# Fitting a nanobody to a DUF3243 protein

We began with a nanobody modeled against a DUF3243 domain-containing protein from Clostridiales Family XVII. Incertae Sedis.

The target: MAKGVPGSFRDLKSRTAEKLRKGENDVPEDVVEMGNSMLNAGVEPKSPQDRVAKRMWKNSGPREKEALAGMVTRMAKDDNEKS

The starting binder: EVQLVESGGGLVQPGGSLRLSCAASGFTFSSYGMSWVRQAPGKGLEWIGRITKSGTTYYNPSLKSLVTISRDNSKNTLYLQMNSLRAEDTATYYCARVVWTPDPDTPSYTPALDYWGQGTTVTVSS

A model of the two together, with the target as the first chain:
């Protein structure tokens, strides 16, 4: 598996949370790239949640993917604040 | 201090082409998305498009066929290529830096423009 390609939705969220903790900029753009890289690499879903996430992403156009990425980034931010 | 300096404006005849540049300094250019916006004399701001950190582009649908946004991270420079220029393309052209911030009204992040250049003027006239 390529180093920059998340293995699961949980891994994608964890990487997103880490980017936020490091103070990286424009993190939702990274989420879009990570989600696309998972599809392009053919990452196999490991759970029902991963299958749903993959299906949503696959059926989304570029603008929808950015909206989803913004929401994923907010979840990761909230996770950082609650831990 | 963040600075964005546009250049390449000037007088061009209808049907002509022009490439504008935006030199960035004072921040890690490769870590931010960037945007182009224009303002025709006496009019409001018109969003042209945006390019992400990775080079994915988004355009105003009404301008999509006329413009191309690109970036060269090794030169800290944003570009706007304009083709088939018309008199209505006469405007001051600004580059701006994209940030994504938590939206106060929704559980999401939304893009905004936090720093702007001073603009370069393009005049399309026969």
């Amino acid at each position: 598996m390529a180093k920059g390609v998340p293995g699961s939705f949980r891994d994608l969220k964890s990487r997103t949370a880490e980017k936020l903790r490091k103070g990286e900029n424009d993190v939702p753009e990274d989420v879009v790239e990570m989600g696309n890289s998972m599809l392009n690499a053919g990452v196999e879903p490991k759970s029902p949640q991963d299958r749903v996430a993959k299906r949503m992403w696959k059926n989304s156009g570029p603008r929808e993917k950015e909206a989803l990425a913004g929401m994923v980034t907010r979840m990761a931010k909230d996770d950082n604040e609650k831990s | 201090e963040v600075q964005l300096v546009e250049s390449g404006g000037g007088l061009v005849q209808p049907g002509g082409s022009l490439r504008l540049s935006c030199a960035a300094s004072g921040f890690t250019f490769s870590s931010y998305g960037m945007s182009w916006v224009r303002q025709a004399p006496g009019k409001g701001l018109e969003w042209i498009g945006r390019i992400t950190k990775s080079g994915t582009t988004y355009y105003n649908p009404s301008l999509k066929s006329l413009v191309t946004i690109s970036r060269d991270n090794s030169k800290n420079t944003l570009y706007l290529q304009m083709n088939s220029l018309r008199a209505e393309d006469t405007a001051t052209y600004y580059c701006a830096r994209v940030v994504w911030t938590p939206d106060p009204d929704t559980p999401s992040y939304t893009p905004a423009l936090d720093y702007w250049g001073q603009g370069t003027t393009v005049t399309v006239s026969s």

The binder's CDR1 met a target loop at N25 and D26, its CDR2 faced acidic helical residues including E29, D30 and E66, and its CDR3 reached across to the target's G70 through K77. Every structure and change in binding here was computed, not measured.

## 1. S54G and V98S

On the binder, S54 hydrogen-bonded to target E33, while V98 only grazed target D26 and E29. If both were shortened, the prediction went, binding would be far poorer.

No reliable pose emerged, so I could not apportion the blame.

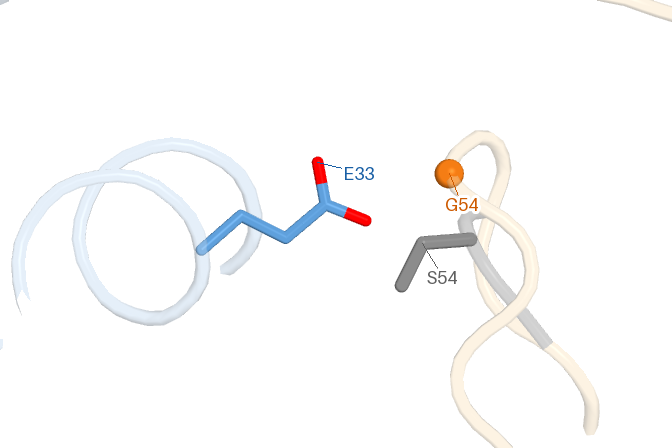
S54G beside target E33, with the old side chain gray, the new residue orange and the target blue. Throughout, dashed lines are the polar contacts of just the one model drawn; the text follows the consensus of the predictions, so the two can differ.

## 2. S31D and W100H

Binder S31 brushed target N25 and D26. W100, in CDR3, lay against target D26, P28, E29 and E66 and hydrogen-bonded to E29. When this mutant was modeled, the complex was greatly destabilized.

It had no dependable pose. Histidine may have covered too little surface, or aspartate may have repelled the acidic target patch.

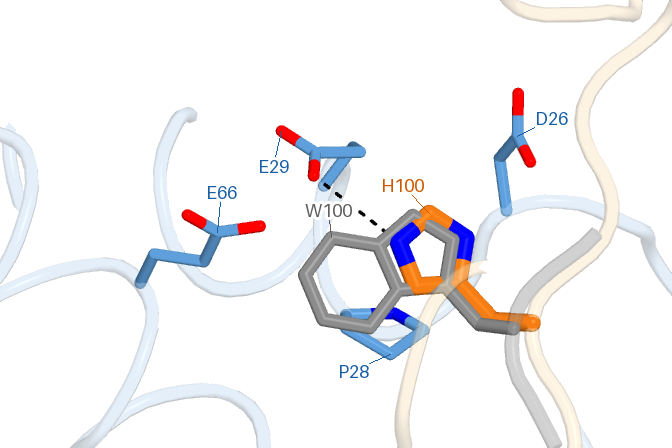
W100H among target D26, P28, E29 and E66.

## 3. G33Y and Y109H

Binder G33's backbone hydrogen-bonded to target D26, and binder Y109 nestled among target P28, G70, T73, R74 and K77. As I read the prediction, this pair was a loss for binding.

The nanobody sat differently, with Y33 bonding to target E29 and D30, and H109 against target P28 and E29. Perhaps the original pose had no room for tyrosine in place of glycine, though neither mutation was isolated.

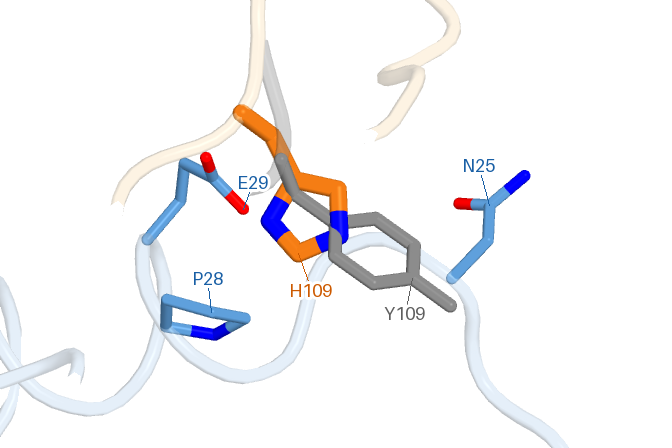
Y109H near target N25, P28 and E29, with the old binder overlaid on the new pose.

## 4. T52S and V98S

T52, in CDR2, rested on target E29, which binder V98 also brushed. Predicted binding after these mutations deteriorated sharply.

No convincing complex formed. This mutant shared V98S with the first, which made that mutation a suspect without proving it.

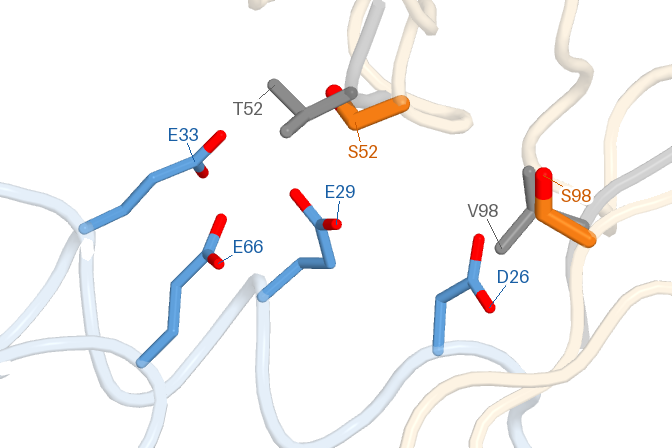
T52S and V98S near target D26, E29, E33 and E66.

## 5. S54Y

The serine in CDR2 touched target E33 and hydrogen-bonded to it. If it became tyrosine, binding was expected to be better, and this mutant became the working design.

The tyrosine spread over target E29, D30 and E33 and hydrogen-bonded to D30. That broader coverage apparently outweighed losing binder R50's salt bridge to target E29 and binder K53's bond to the target D26 backbone.

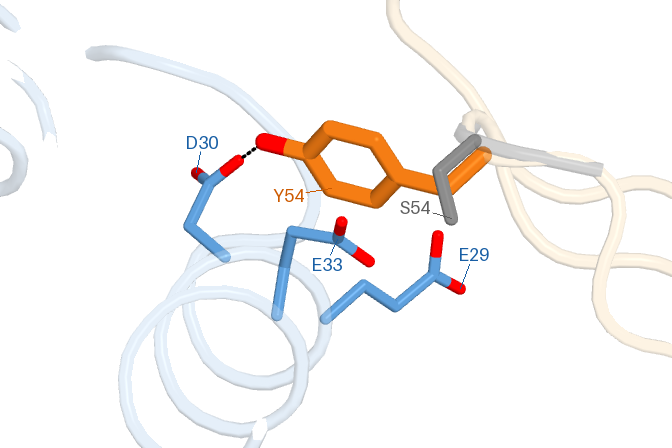
S54Y against target E29, D30 and E33.

## 6. Y54N

Next, the tyrosine spanning target E29, D30 and E33 became asparagine. When that was modeled, the complex was destabilized.

Asparagine touched only E33, and binder K53 lost its packing against target E29. A short polar side chain seemingly lacked the reach.

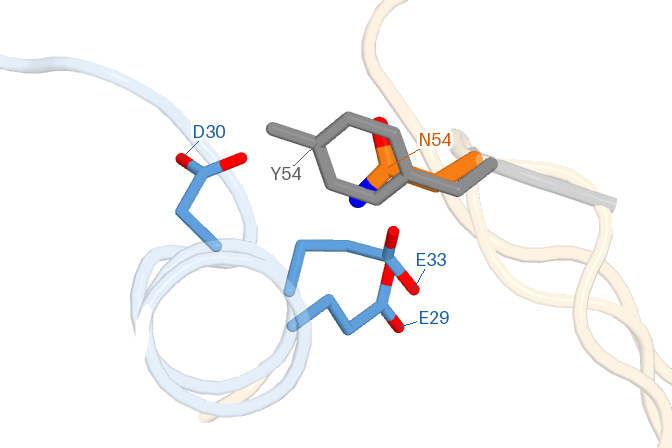
Y54N beside target E29, D30 and E33.

## 7. Y109W

In the working design, Y109 contacted target P28, T73, R74 and K77 and shared a backbone hydrogen bond with target G70. The way I saw it, tryptophan was a predicted loss for binding.

It kept those neighbors, but the backbone bond disappeared, as did binder S108's packing against target M71. The larger ring probably nudged CDR3 out of place.

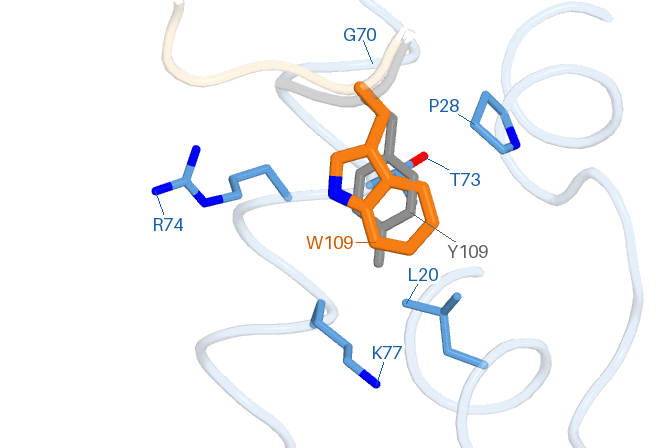
Y109W among target L20, P28, G70, T73, R74 and K77.

## 8. W100L

The binder's tryptophan covered target D26, P28, E29 and E66, hydrogen-bonding to E29. Computed binding after the change to leucine deteriorated severely.

Leucine still touched D26, P28 and E29, but missed E66 and had no side-chain donor for E29. New contacts elsewhere did not compensate, suggesting that the indole's breadth and NH group mattered.

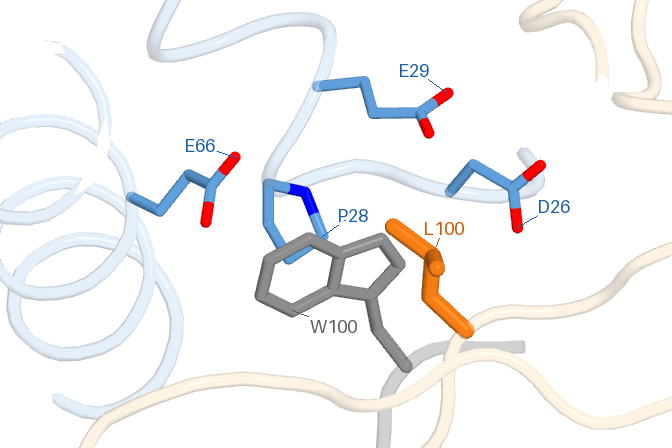
W100L among target D26, P28, E29 and E66.

## 9. V98L

V98, at the base of CDR3, scarcely reached target D26 and E29. If leucine took its place, binding was predicted to be poorer.

Leucine merely brushed D26. Target E29 regained its salt bridge with binder R50 but lost its contacts with binder K53. I suspected that valine's compact, branched shape supported the surrounding loops.

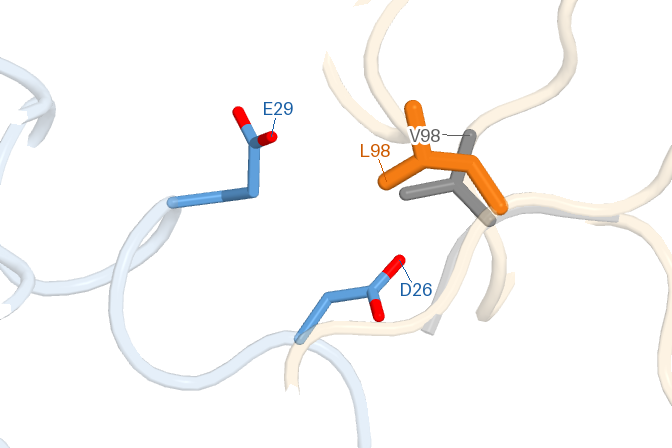
V98L near target D26 and E29.

## 10. R50Y

R50, in CDR2, formed a salt bridge with target E66. When tyrosine was modeled there, the complex was strongly destabilized.

The nanobody could not be placed with confidence. Removing a positive charge opposite this acidic surface was the likely cause.

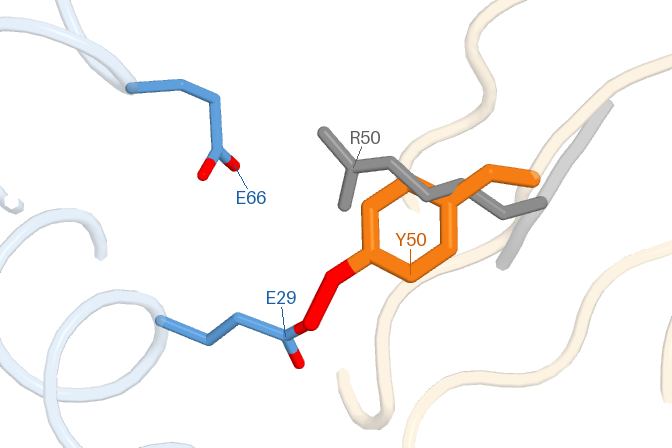
R50Y near target E29 and E66.

## 11. P102Y and S108Y

In CDR3, P102 leaned on target K77, while S108 touched target M71 and bonded to its backbone. To my eye, the pair was a non-event for predicted binding, and it was not kept.

Y102 lay against target R74, and Y108 against target G70 and M71. Any benefit may have been offset as binder K53 and W100 lost hydrogen bonds to target E29.

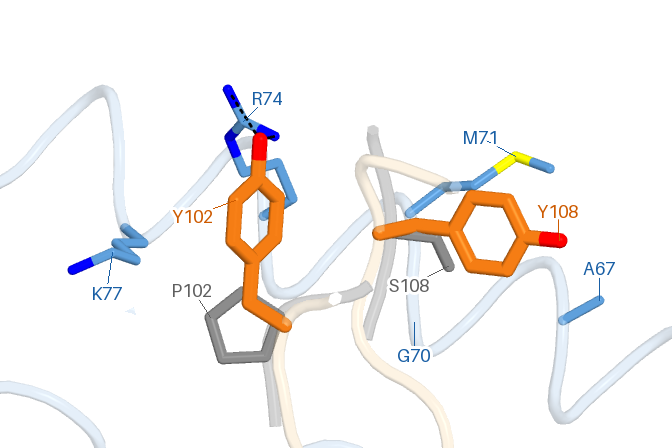
S108Y and P102Y along target A67, G70, M71, R74 and K77.

## 12. S108F

This time the serine bonded to target M71 was mutated alone. Modeled binding after S108F deteriorated.

Phenylalanine still touched M71 but lacked a hydroxyl for its backbone, which plausibly explained the cost. Tyrosine had also lost that bond, though its other contacts or its partner mutation may have compensated.

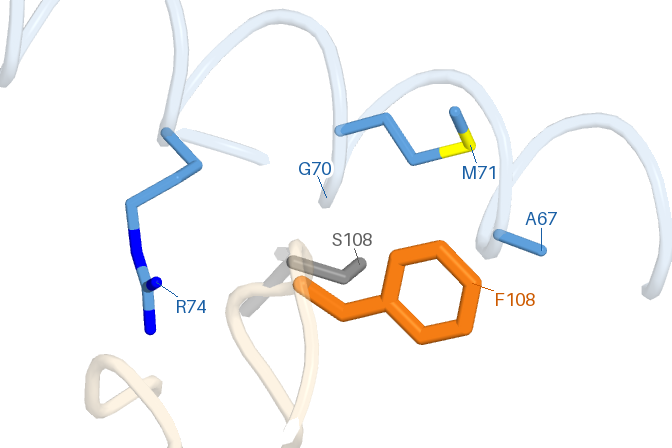
S108F beside target A67, G70, M71 and R74.

## 13. Y109T

Binder Y109 bridged target P28 and the helix carrying T73, R74 and K77. If threonine replaced it, binding was expected to be much poorer.

There was no trustworthy pose to inspect, but threonine was presumably too short to fill that space.

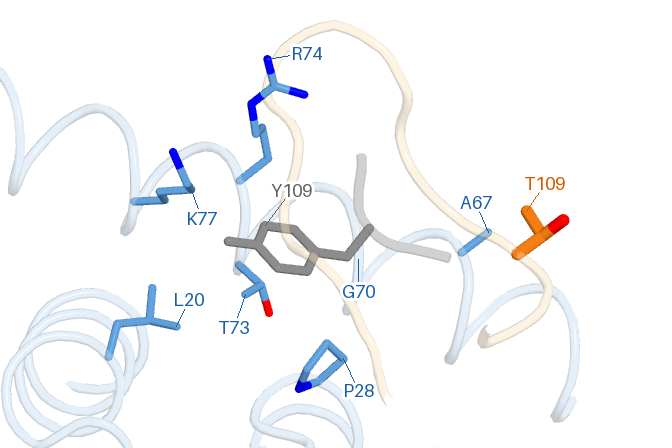
Y109T overlaid on the earlier pose, among target residues including P28, G70, T73, R74 and K77.

## 14. Y54R and P107D

Binder Y54 covered target E29, D30 and E33, while binder P107 skimmed target M71 and R74. When both charges were modeled, the complex was heavily destabilized.

R54 formed a salt bridge with target D30, and D107 with target R74. However, each also approached a like charge, target K19 and D78 respectively. Repulsion, or losing proline's rigidity, may have outweighed the attraction.

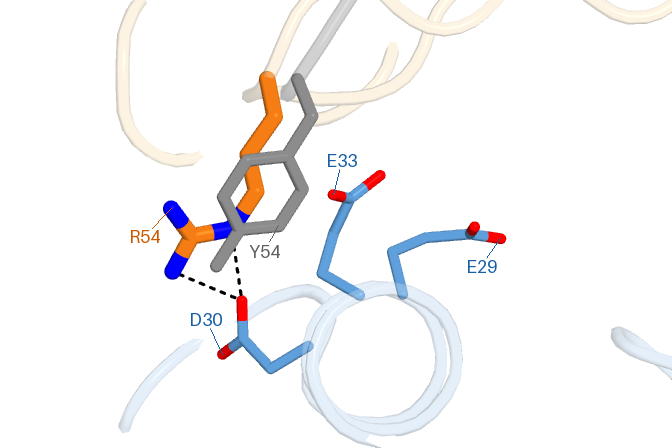
Y54R beside target E29, D30 and E33.

## 15. T106I and Y109M

Binder T106 hardly reached target R74, and binder Y109 sat between target P28 and the helix around R74. As I saw it, this pair was a predicted gain for binding, and it joined S54Y in the working design.

Methionine preserved tyrosine's contacts, including the backbone bond, and added packing against target G70. The backbones of binder D103, I106 and S108 now hydrogen-bonded to target R74, which binder P102 also touched. A flexible side chain may have let CDR3 settle closer, but neither mutation could be credited alone.

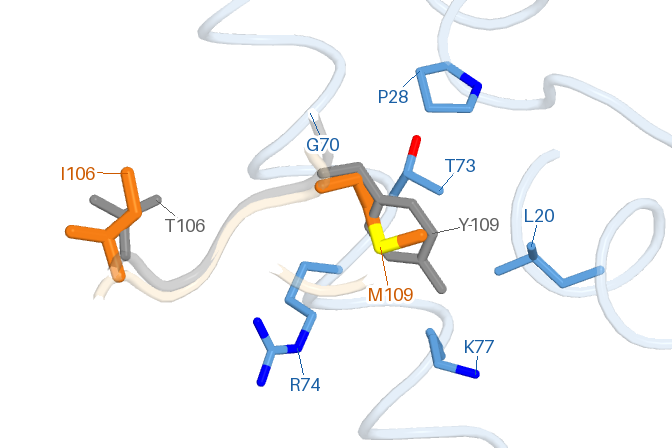
Y109M and T106I near target L20, P28, G70, T73, R74 and K77.

## 16. P102E and S108T

Binder P102 now rested on target R74 and K77, and binder S108 bonded to target M71 and R74. Predicted binding after these mutations remained comparable, so the working design stood.

Threonine retained serine's contacts. Glutamate formed salt bridges with R74 and K77 but approached target D78 and E81, so attraction and repulsion perhaps canceled.

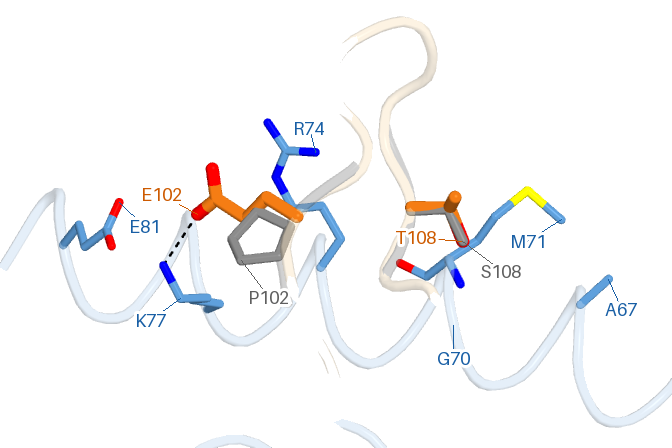
S108T and P102E along target A67, G70, M71, R74, K77 and E81.

## 17. V98A and I106R

Binder V98 lay just within reach of target D26 and E29, and binder I106's backbone bonded to target R74. If both mutations were made, binding was predicted to be far poorer.

No credible pose remained to explain it. Alanine may have undermined the loop, or arginine may have been repelled by R74.

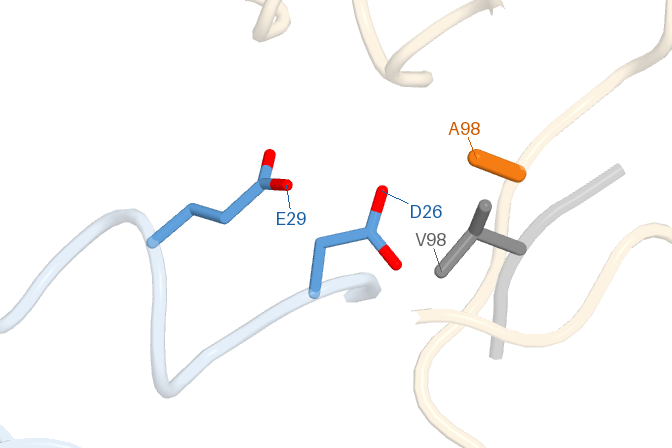
V98A near target D26 and E29.

## What this target wanted

The best design carried S54Y, T106I and Y109M. Its interface was confidently modeled, and its predicted binding was far better than at the start.

Its sequence: EVQLVESGGGLVQPGGSLRLSCAASGFTFSSYGMSWVRQAPGKGLEWIGRITKYGTTYYNPSLKSLVTISRDNSKNTLYLQMNSLRAEDTATYYCARVVWTPDPDIPSMTPALDYWGQGTTVTVSS

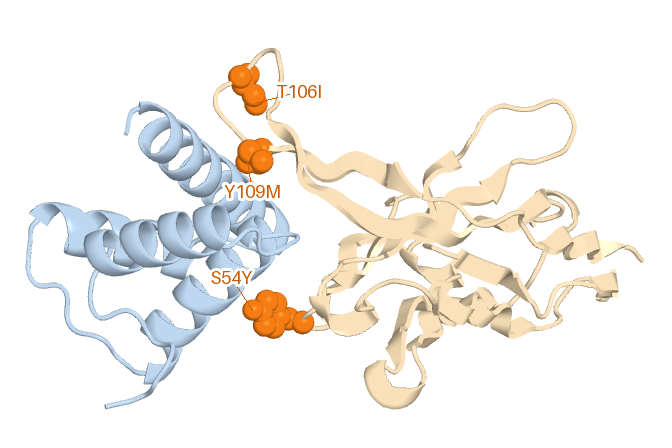
The final complex, with the target pale blue, the binder pale orange and the mutated side chains as orange spheres.

Opposite the target's acidic patch, the predictions favored a binder with positive R50 and K53, although K53 was never mutated, and with broad, hydrogen-bonding aromatics in Y54 and W100. Along the target's R74 helix, they favored backbone hydrogen bonds from CDR3, a small hydroxyl side chain at binder position 108, and methionine at 109 paired with isoleucine at 106.

They argued against tryptophan or threonine at 109, and against replacing R50, W100 or even the lightly contacting V98. Nor did they reward designs whose new salt bridges brought like charges close together.